The target is a bacterial phosphoesterase.

Target sequence: MKILVFSDSHRSRGDMIEAIDEQQPDQVIHLGDLITDAEELTYVYPRLPICMVPGNCDGWTTEPVKKLITLQGKTILLSHGHLWRVKGSYDAAIADARKAGADILLFGHTHRAYCQQLEDGLWVMNPGTSRSSYGTILIEGGEIQCSLTRLI

Starting binder sequence: SLVKYLKKMIEKNGGKPEGLDEQVDEIFKMDISEDKKERKIRELLVLKRDEFKLDKNIEAFLKILDKVDEHFKHHHQ

The predicted pose of the binder on its target:
């Protein structure tokens, strides 16, 4: 299963469309700022599952600000990151992921791409701004690989 | 045809479908799958939504997307 992760698109869709066409993912996750960009992706790819959470720049929405989802038996905790205050520290987000038993923690907000597997096996990833980078999650045979792609 | 319907809906909404015939024709002529043709037409409509005056009329825009879906439905060529 291949998942693409985008965040902080801020009214830019072209780079996300190009990445989706190149990578042919099974699922997309958009971490907010702005979910209207993620909604426009649903118009281009009506049969592609697109999961989204609102960021701090998003208006009123019925979408939950935090989601815990399961894909291929792996649990993903995702939020934009502003409520976890990730610009100051990742500690609150990591603590929530550990309490939830998540395998993967996703957030945006900082505009800084980040991808690390912590010592306890938790994957932590921020895809950066969709104009600059995106994340890829591969889940195969019970194994997780997270990586970043830089757009140049 | 799809292009005729799109132009009619855009014009009804006060938009200008200028160049649409040529852009859609170029997409249909590409040596790519029908699924990729559909995505390129949807991308065109999303990126030009404001130009077509469909940004403030979601009902018209969704009807256009439904027509695109109908055109490509069950096409595998």
């Amino acid at each position: 299963m291949k998942i693409l992760v985008f965040s902080d698109s801020h009214r830019s869709r072209g780079d996300m469309i190009e990445a989706i066409d190149e990578q042919q993912p099974d699922q997309v996750i958009h971490l907010g700022d702005l979910i209207t960009d993620a909604e426009e992706l649903t118009y281009v790819y009506p049969r592609l599952p697109i999961c989204m959470v609102p960021g701090n720049c998003d208006g009123w929405t019925t979408e939950p600000v935090k989601k815990l989802i399961t894909l291929q038996g792996k649990t993903i905790l995702l939020s934009h990151g502003h409520l976890w205050r990730v610009k100051g520290s990742y500690d609150a987000a990591i603590a929530d992921a550990r309490k939830a038993g998540a395998d993967i923690l996703l957030f945006g907000h900082t505009h800084r791409a980040y991808c690390q597997q912590l010592e306890d096996g938790l994957w932590v990833m921020n895809p950066g701004t969709s104009r600059s980078s995106y994340g890829t999650i591969l889940i195969e045979g019970g194994e997780i690989q997270c990586s970043l792609t830089r757009l140049i | 045809s799809l292009v005729k319907y799109l132009k009619k809906m855009i014009e009804k909404n006060g938009g200008k479908p200028e160049g649409l015939d040529e852009q859609v024709d170029e997409i249909f002529k590409m040596d790519i799958s029908e699924d990729k043709k559909e995505r390129k037409i949807r991308e065109l409509l999303v990126l030009k939504r404001d130009e077509f005056k469909l940004d403030k009329n979601i009902e018209a825009f969704l009807k256009i997307l439904d027509k695109v879906d109908e055109h490509f439905k069950h096409h595998h060529q």

All structures and binding changes described here are computed predictions, untested by experiment.

## Positions 42 and 49

Is R42->N/R49->Y predicted to be a help, a hindrance, or neither for binding? A hindrance. On binder helix 3, R42 hydrogen-bonds to the backbone of target Y43 and lies against V44 and P46, while binder R49 only grazes target E40 and Y43. The design has no reliable placement on the target. Asparagine may be too short to replace R42, though either substitution could be responsible.

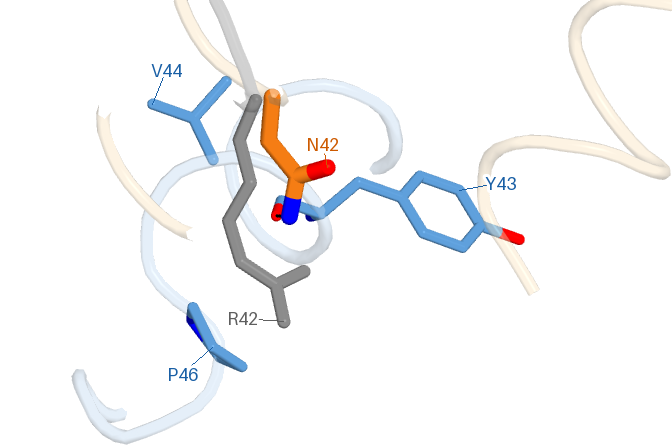
R42->N beside target Y43, V44 and P46, with the old side chain gray, the new one orange and target residues blue. Dashes in these pictures mark polar contacts in a single prediction; the description keeps to bonds found in a majority of the models.

## Aspartate at 43

Is the target expected to be bound less tightly after E43->D? Yes, less tightly. Binder E43 rests on hydrophobic target I17, close to the like charge of D21. Aspartate keeps that charge and offers less carbon for packing, which may explain why no clear binding mode emerges.

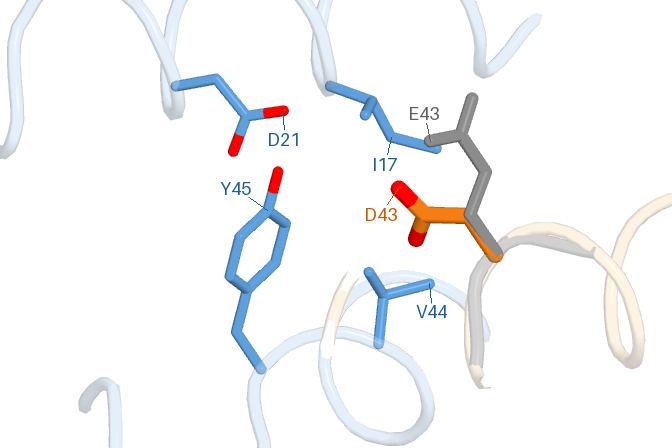
E43->D laid onto the parent's pose, with target I17, D21, V44 and Y45.

## Positions 39 and 43

Does R39->K/E43->Q reduce predicted binding? Yes, it reduces it. Binder R39 forms a salt bridge with target D21 and leans on Y45. Glutamine removes the charge at binder position 43 but stays polar next to target I17. The new complex is uncertain, and the two effects cannot be separated.

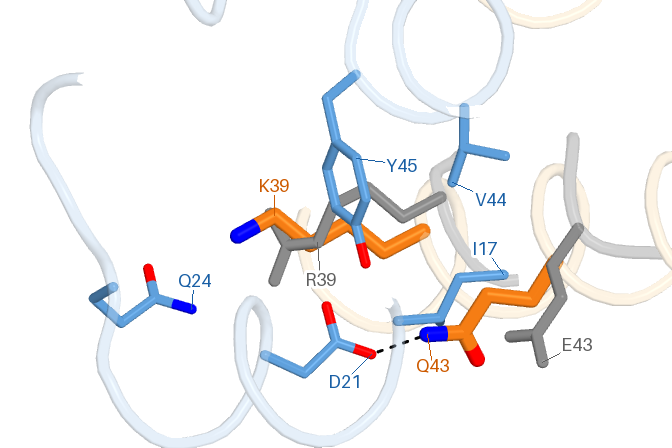
R39->K/E43->Q with target I17, D21, Q24, V44 and Y45.

## Alanine at 43

Does E43->A leave the modelled affinity unchanged? No, it actually rises sharply. Alanine keeps the contact with target I17 without putting a negative charge beside D21, which probably suits this hydrophobic spot. Binder L47 now also reaches target I17, although binder D69 loses its salt bridge with target R47. This design becomes the parent sequence.

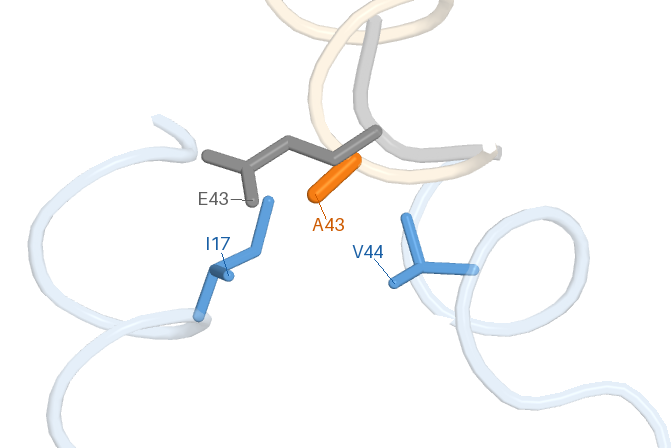
E43->A with target I17 and V44.

## Arginine at 46

What is the computed verdict on V46->R: help, hindrance, or neither? A major hindrance. Binder V46 sits against target E40 and V44, and its backbone hydrogen-bonds to target R13. Arginine could in principle pair with E40, but the design finds no convincing fit, suggesting that the site needs something compact.

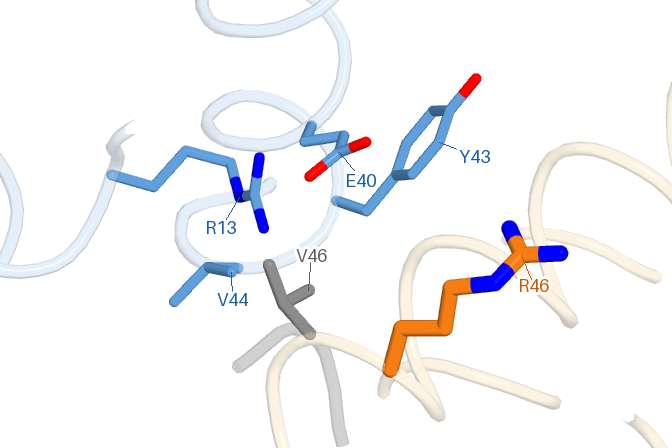
V46->R with target R13, E40, Y43 and V44.

## Valine at 65

Will the target be held less tightly after L65->V? Yes, less tightly, by prediction. On binder helix 4, L65 packs against the ring of target Y43. Valine, presumably too short, loses steady contact. Binder L62 now meets the ring, but apparently does not compensate.

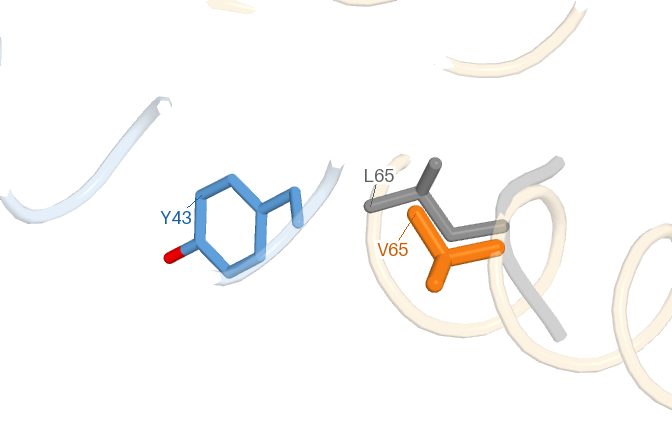
L65->V with target Y43.

## Positions 35 and 62

Does D35->E/L62->H reduce binding? No, predicted binding roughly holds. Binder D35 only brushes target R47, and glutamate there makes no lasting contact. Histidine at binder position 62 packs against target Y43, which leucine scarcely reaches. The pair brings no clear gain and is not carried forward.

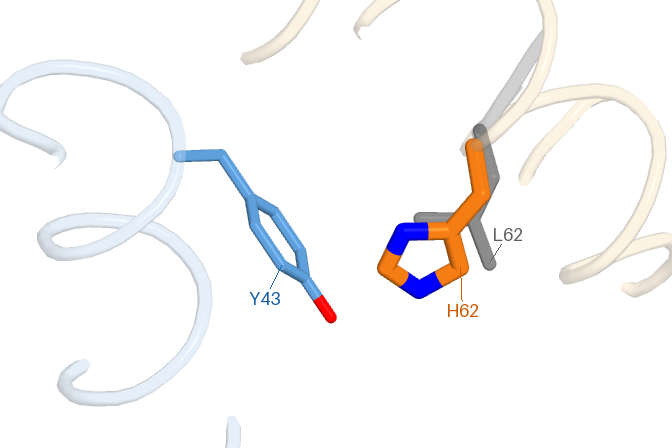
L62->H with target Y43.

## Positions 35 and 61

Does D35->W/F61->I leave the computed affinity intact? No, it drops steeply. Binder F61 lies against target Y43, whereas binder D35 has just a glancing contact with target R47. No dependable complex results. Losing the contact between aromatic rings is a plausible cause, but the bulky tryptophan may contribute.

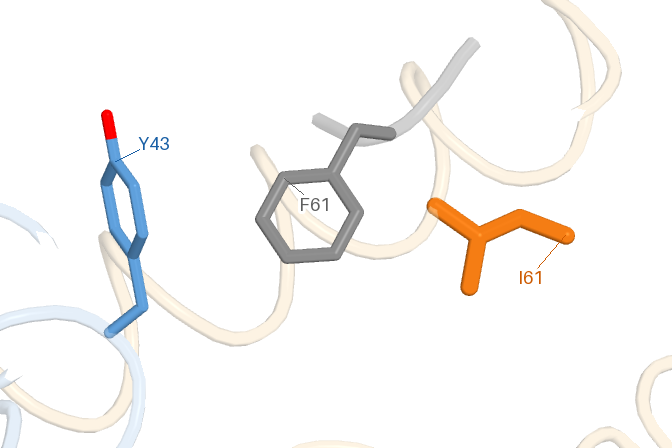
F61->I overlaid on the parent's pose, with target Y43.

## Positions 42 and 61

Is R42->V/F61->I expected to help binding, hinder it, or neither? It is expected to hinder it greatly. Binder R42 spans target Y43, V44 and P46, and binder F61 also meets Y43. Both replacements are shorter and branch near the backbone, so they may fail to cover this patch. The design has no settled position on the target.

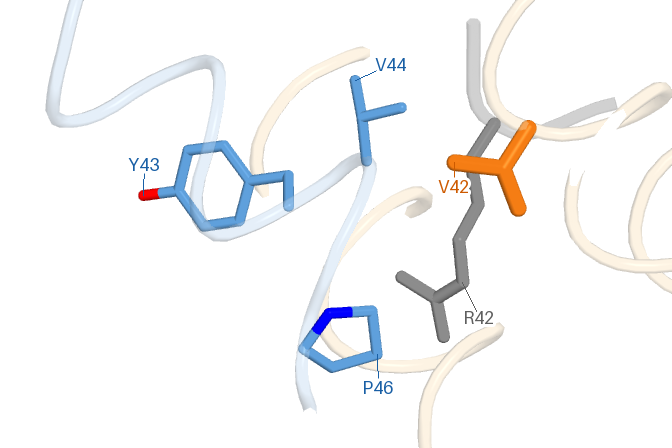
R42->V with target Y43, V44 and P46.

## Positions 6 and 43

Is the modelled binding less tight after L6->I/A43->E? Yes, it is less tight. Position 6, on binder helix 1, has no steady target contact with either side chain. The restored glutamate still touches target I17, but binder L47 no longer does. This points to position 43, without excluding an effect of L6->I.

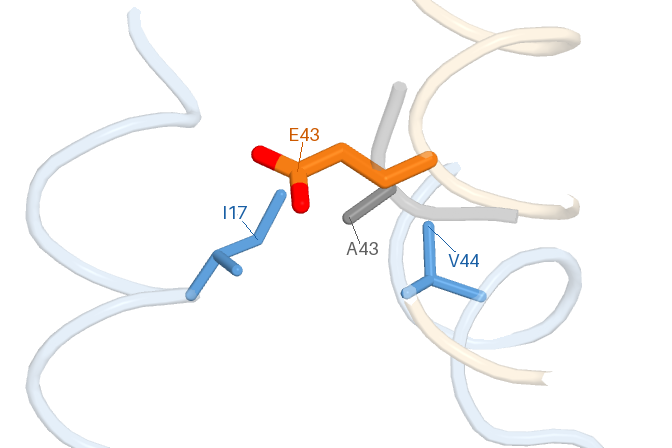
A43->E with target I17 and V44.

## Phenylalanine at 38

Does E38->F reduce computed binding? Yes, severely. Binder E38 forms a salt bridge with target R47. Phenylalanine has no charge to offer, and the design cannot be placed with confidence, which suggests that this pairing helps anchor helix 3.

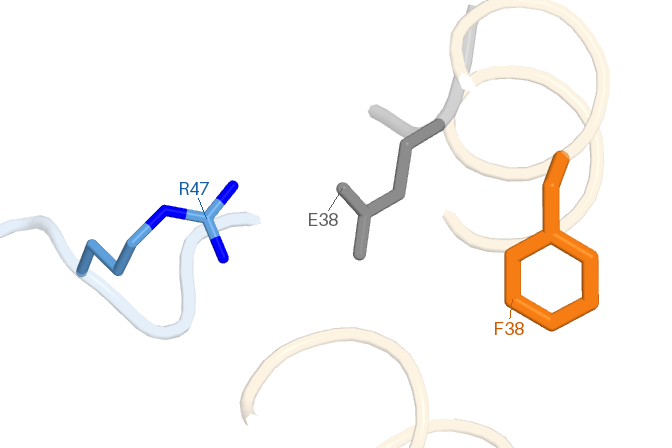
E38->F laid onto the parent's pose, with target R47.

## Positions 61 and 62

Does predicted affinity survive F61->N/L62->V intact? No, it falls a long way. Binder F61 packs against target Y43, with binder L62 at the fringe of that contact. The bound arrangement becomes uncertain, plausibly because small, polar asparagine is a poor stand-in for a phenyl ring, though the valine may matter too.

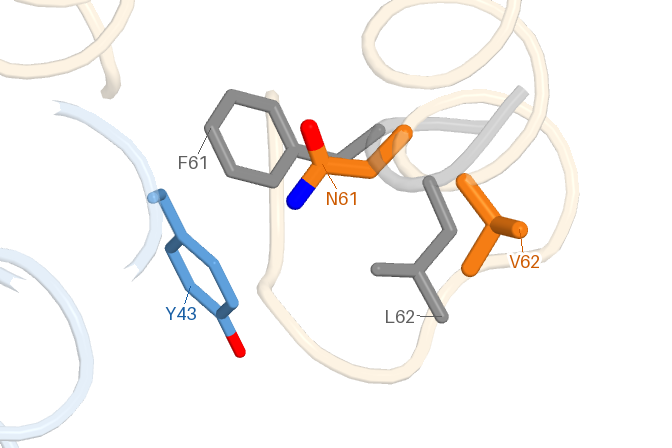
F61->N/L62->V superimposed on the parent's pose, with target Y43.

## Isoleucine at 47

Is L47->I a help, a hindrance, or neither for modelled binding? A hindrance. Binder L47 touches both R13 and I17 of the target, while isoleucine keeps only I17. The two side chains are isomers, so the difference probably comes from where they branch.

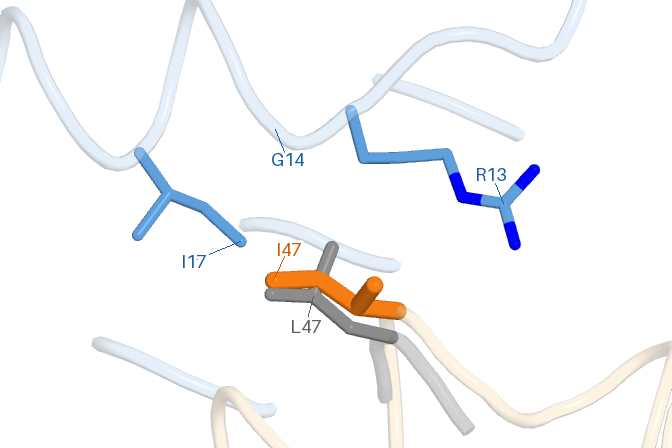
L47->I with target R13, G14 and I17.

## Positions 24 and 39

Will the target be bound less tightly after V24->I/R39->N? No, it is predicted to be bound much more tightly. Position 24, on binder helix 2, makes no steady target contact before or after. In the parent sequence, binder R39 rests on target Y45 but no longer shows its original salt bridge with D21. Asparagine keeps the Y45 contact, and binder A43 gains one with target V44.

A shorter residue at 39 may let helix 3 settle closer, but V24->I could also act through the binder's fold. Both substitutions enter the parent sequence.

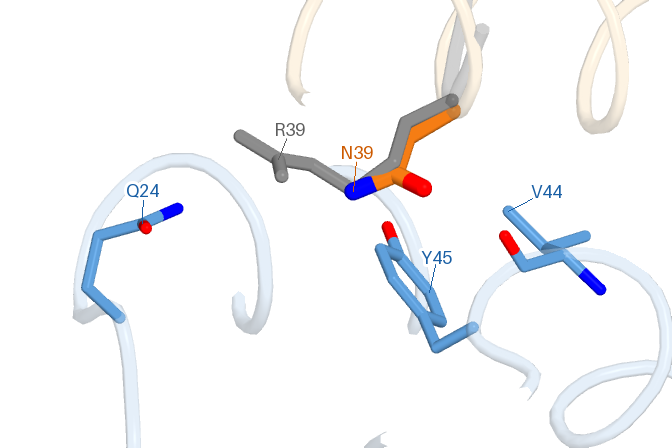
R39->N with target Q24, V44 and Y45.

## Phenylalanine at 42

Does R42->F reduce expected binding? Yes, by a wide margin. Binder R42 still lies along target V44 and P46 and hydrogen-bonds to the backbone of Y43. A phenyl ring cannot supply that bond, and no trustworthy complex appears, so bulk alone seems insufficient here.

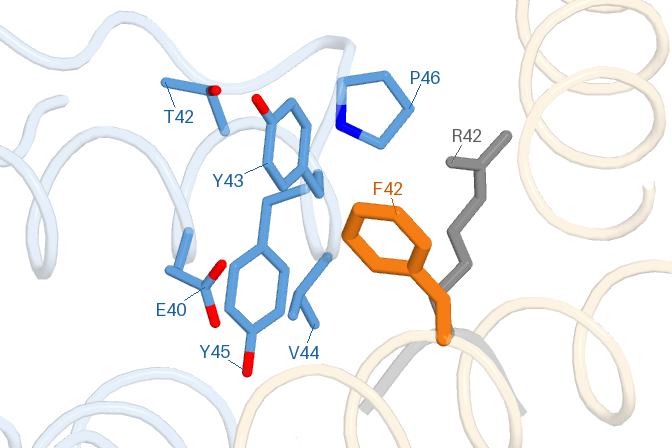
R42->F overlaid on the parent's pose, with target residues including Y43, V44 and P46.

## Glutamate at 43

Does A43->E leave the predicted affinity intact? No, it drops sharply. Binder A43 nestles against target I17 and V44, and with glutamate the design has no well-defined binding mode. A larger, charged side chain probably fits poorly against these hydrophobic residues, especially with target D21 nearby.

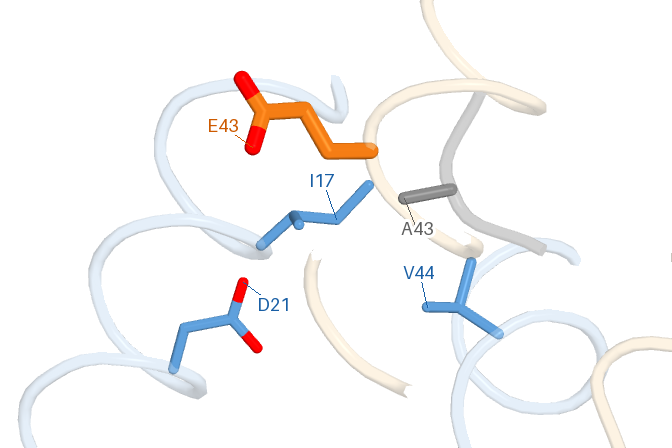
A43->E laid onto the parent's pose, with target I17, D21 and V44.

## The resulting binder

Which design comes out best? The one carrying V24->I/R39->N/E43->A, which has a confidently modelled interface and is predicted to bind far better than the starting sequence.

Its sequence: SLVKYLKKMIEKNGGKPEGLDEQIDEIFKMDISEDKKENKIRALLVLKRDEFKLDKNIEAFLKILDKVDEHFKHHHQ

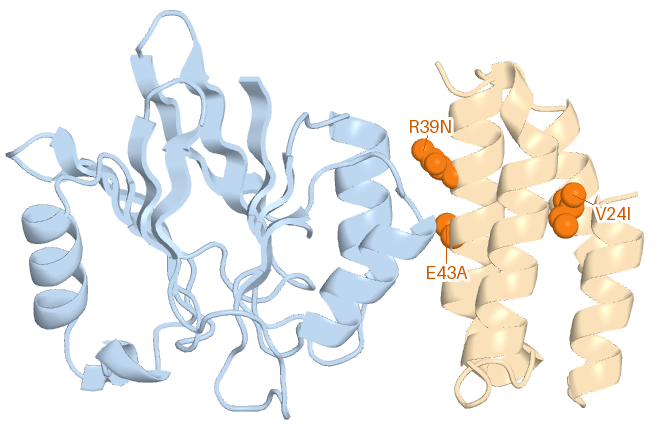
The whole final complex, with the target pale blue, the binder pale orange and the side chains from V24->I/R39->N/E43->A as orange spheres.

## What the target wants

What do the predictions favor in a binder? They favor a helix 3 with a compact, nonpolar center: alanine at 43 against target I17 and V44, valine at 46 against target E40 and V44, and leucine at 47 reaching target R13 and I17.

Polar residues flank that center. Binder position 42 favors arginine, which combines packing with a hydrogen bond to the backbone of target Y43, and position 38 favors an acid paired with target R47. Asparagine at binder position 39 does well against target Y45, at least together with binder I24. The final model also pairs binder D35 with target R47 and binder R49 with target E40, though no design isolates their value. On helix 4, the predictions favor an aromatic ring at 61 and leucine's reach at 65, both against target Y43, although F61 is only ever changed alongside another residue.

They disfavor an acid at binder position 43, a long charged residue at 46, isoleucine at 47, valine at 65, and giving up the polar contacts of E38 or R42 for hydrophobic bulk.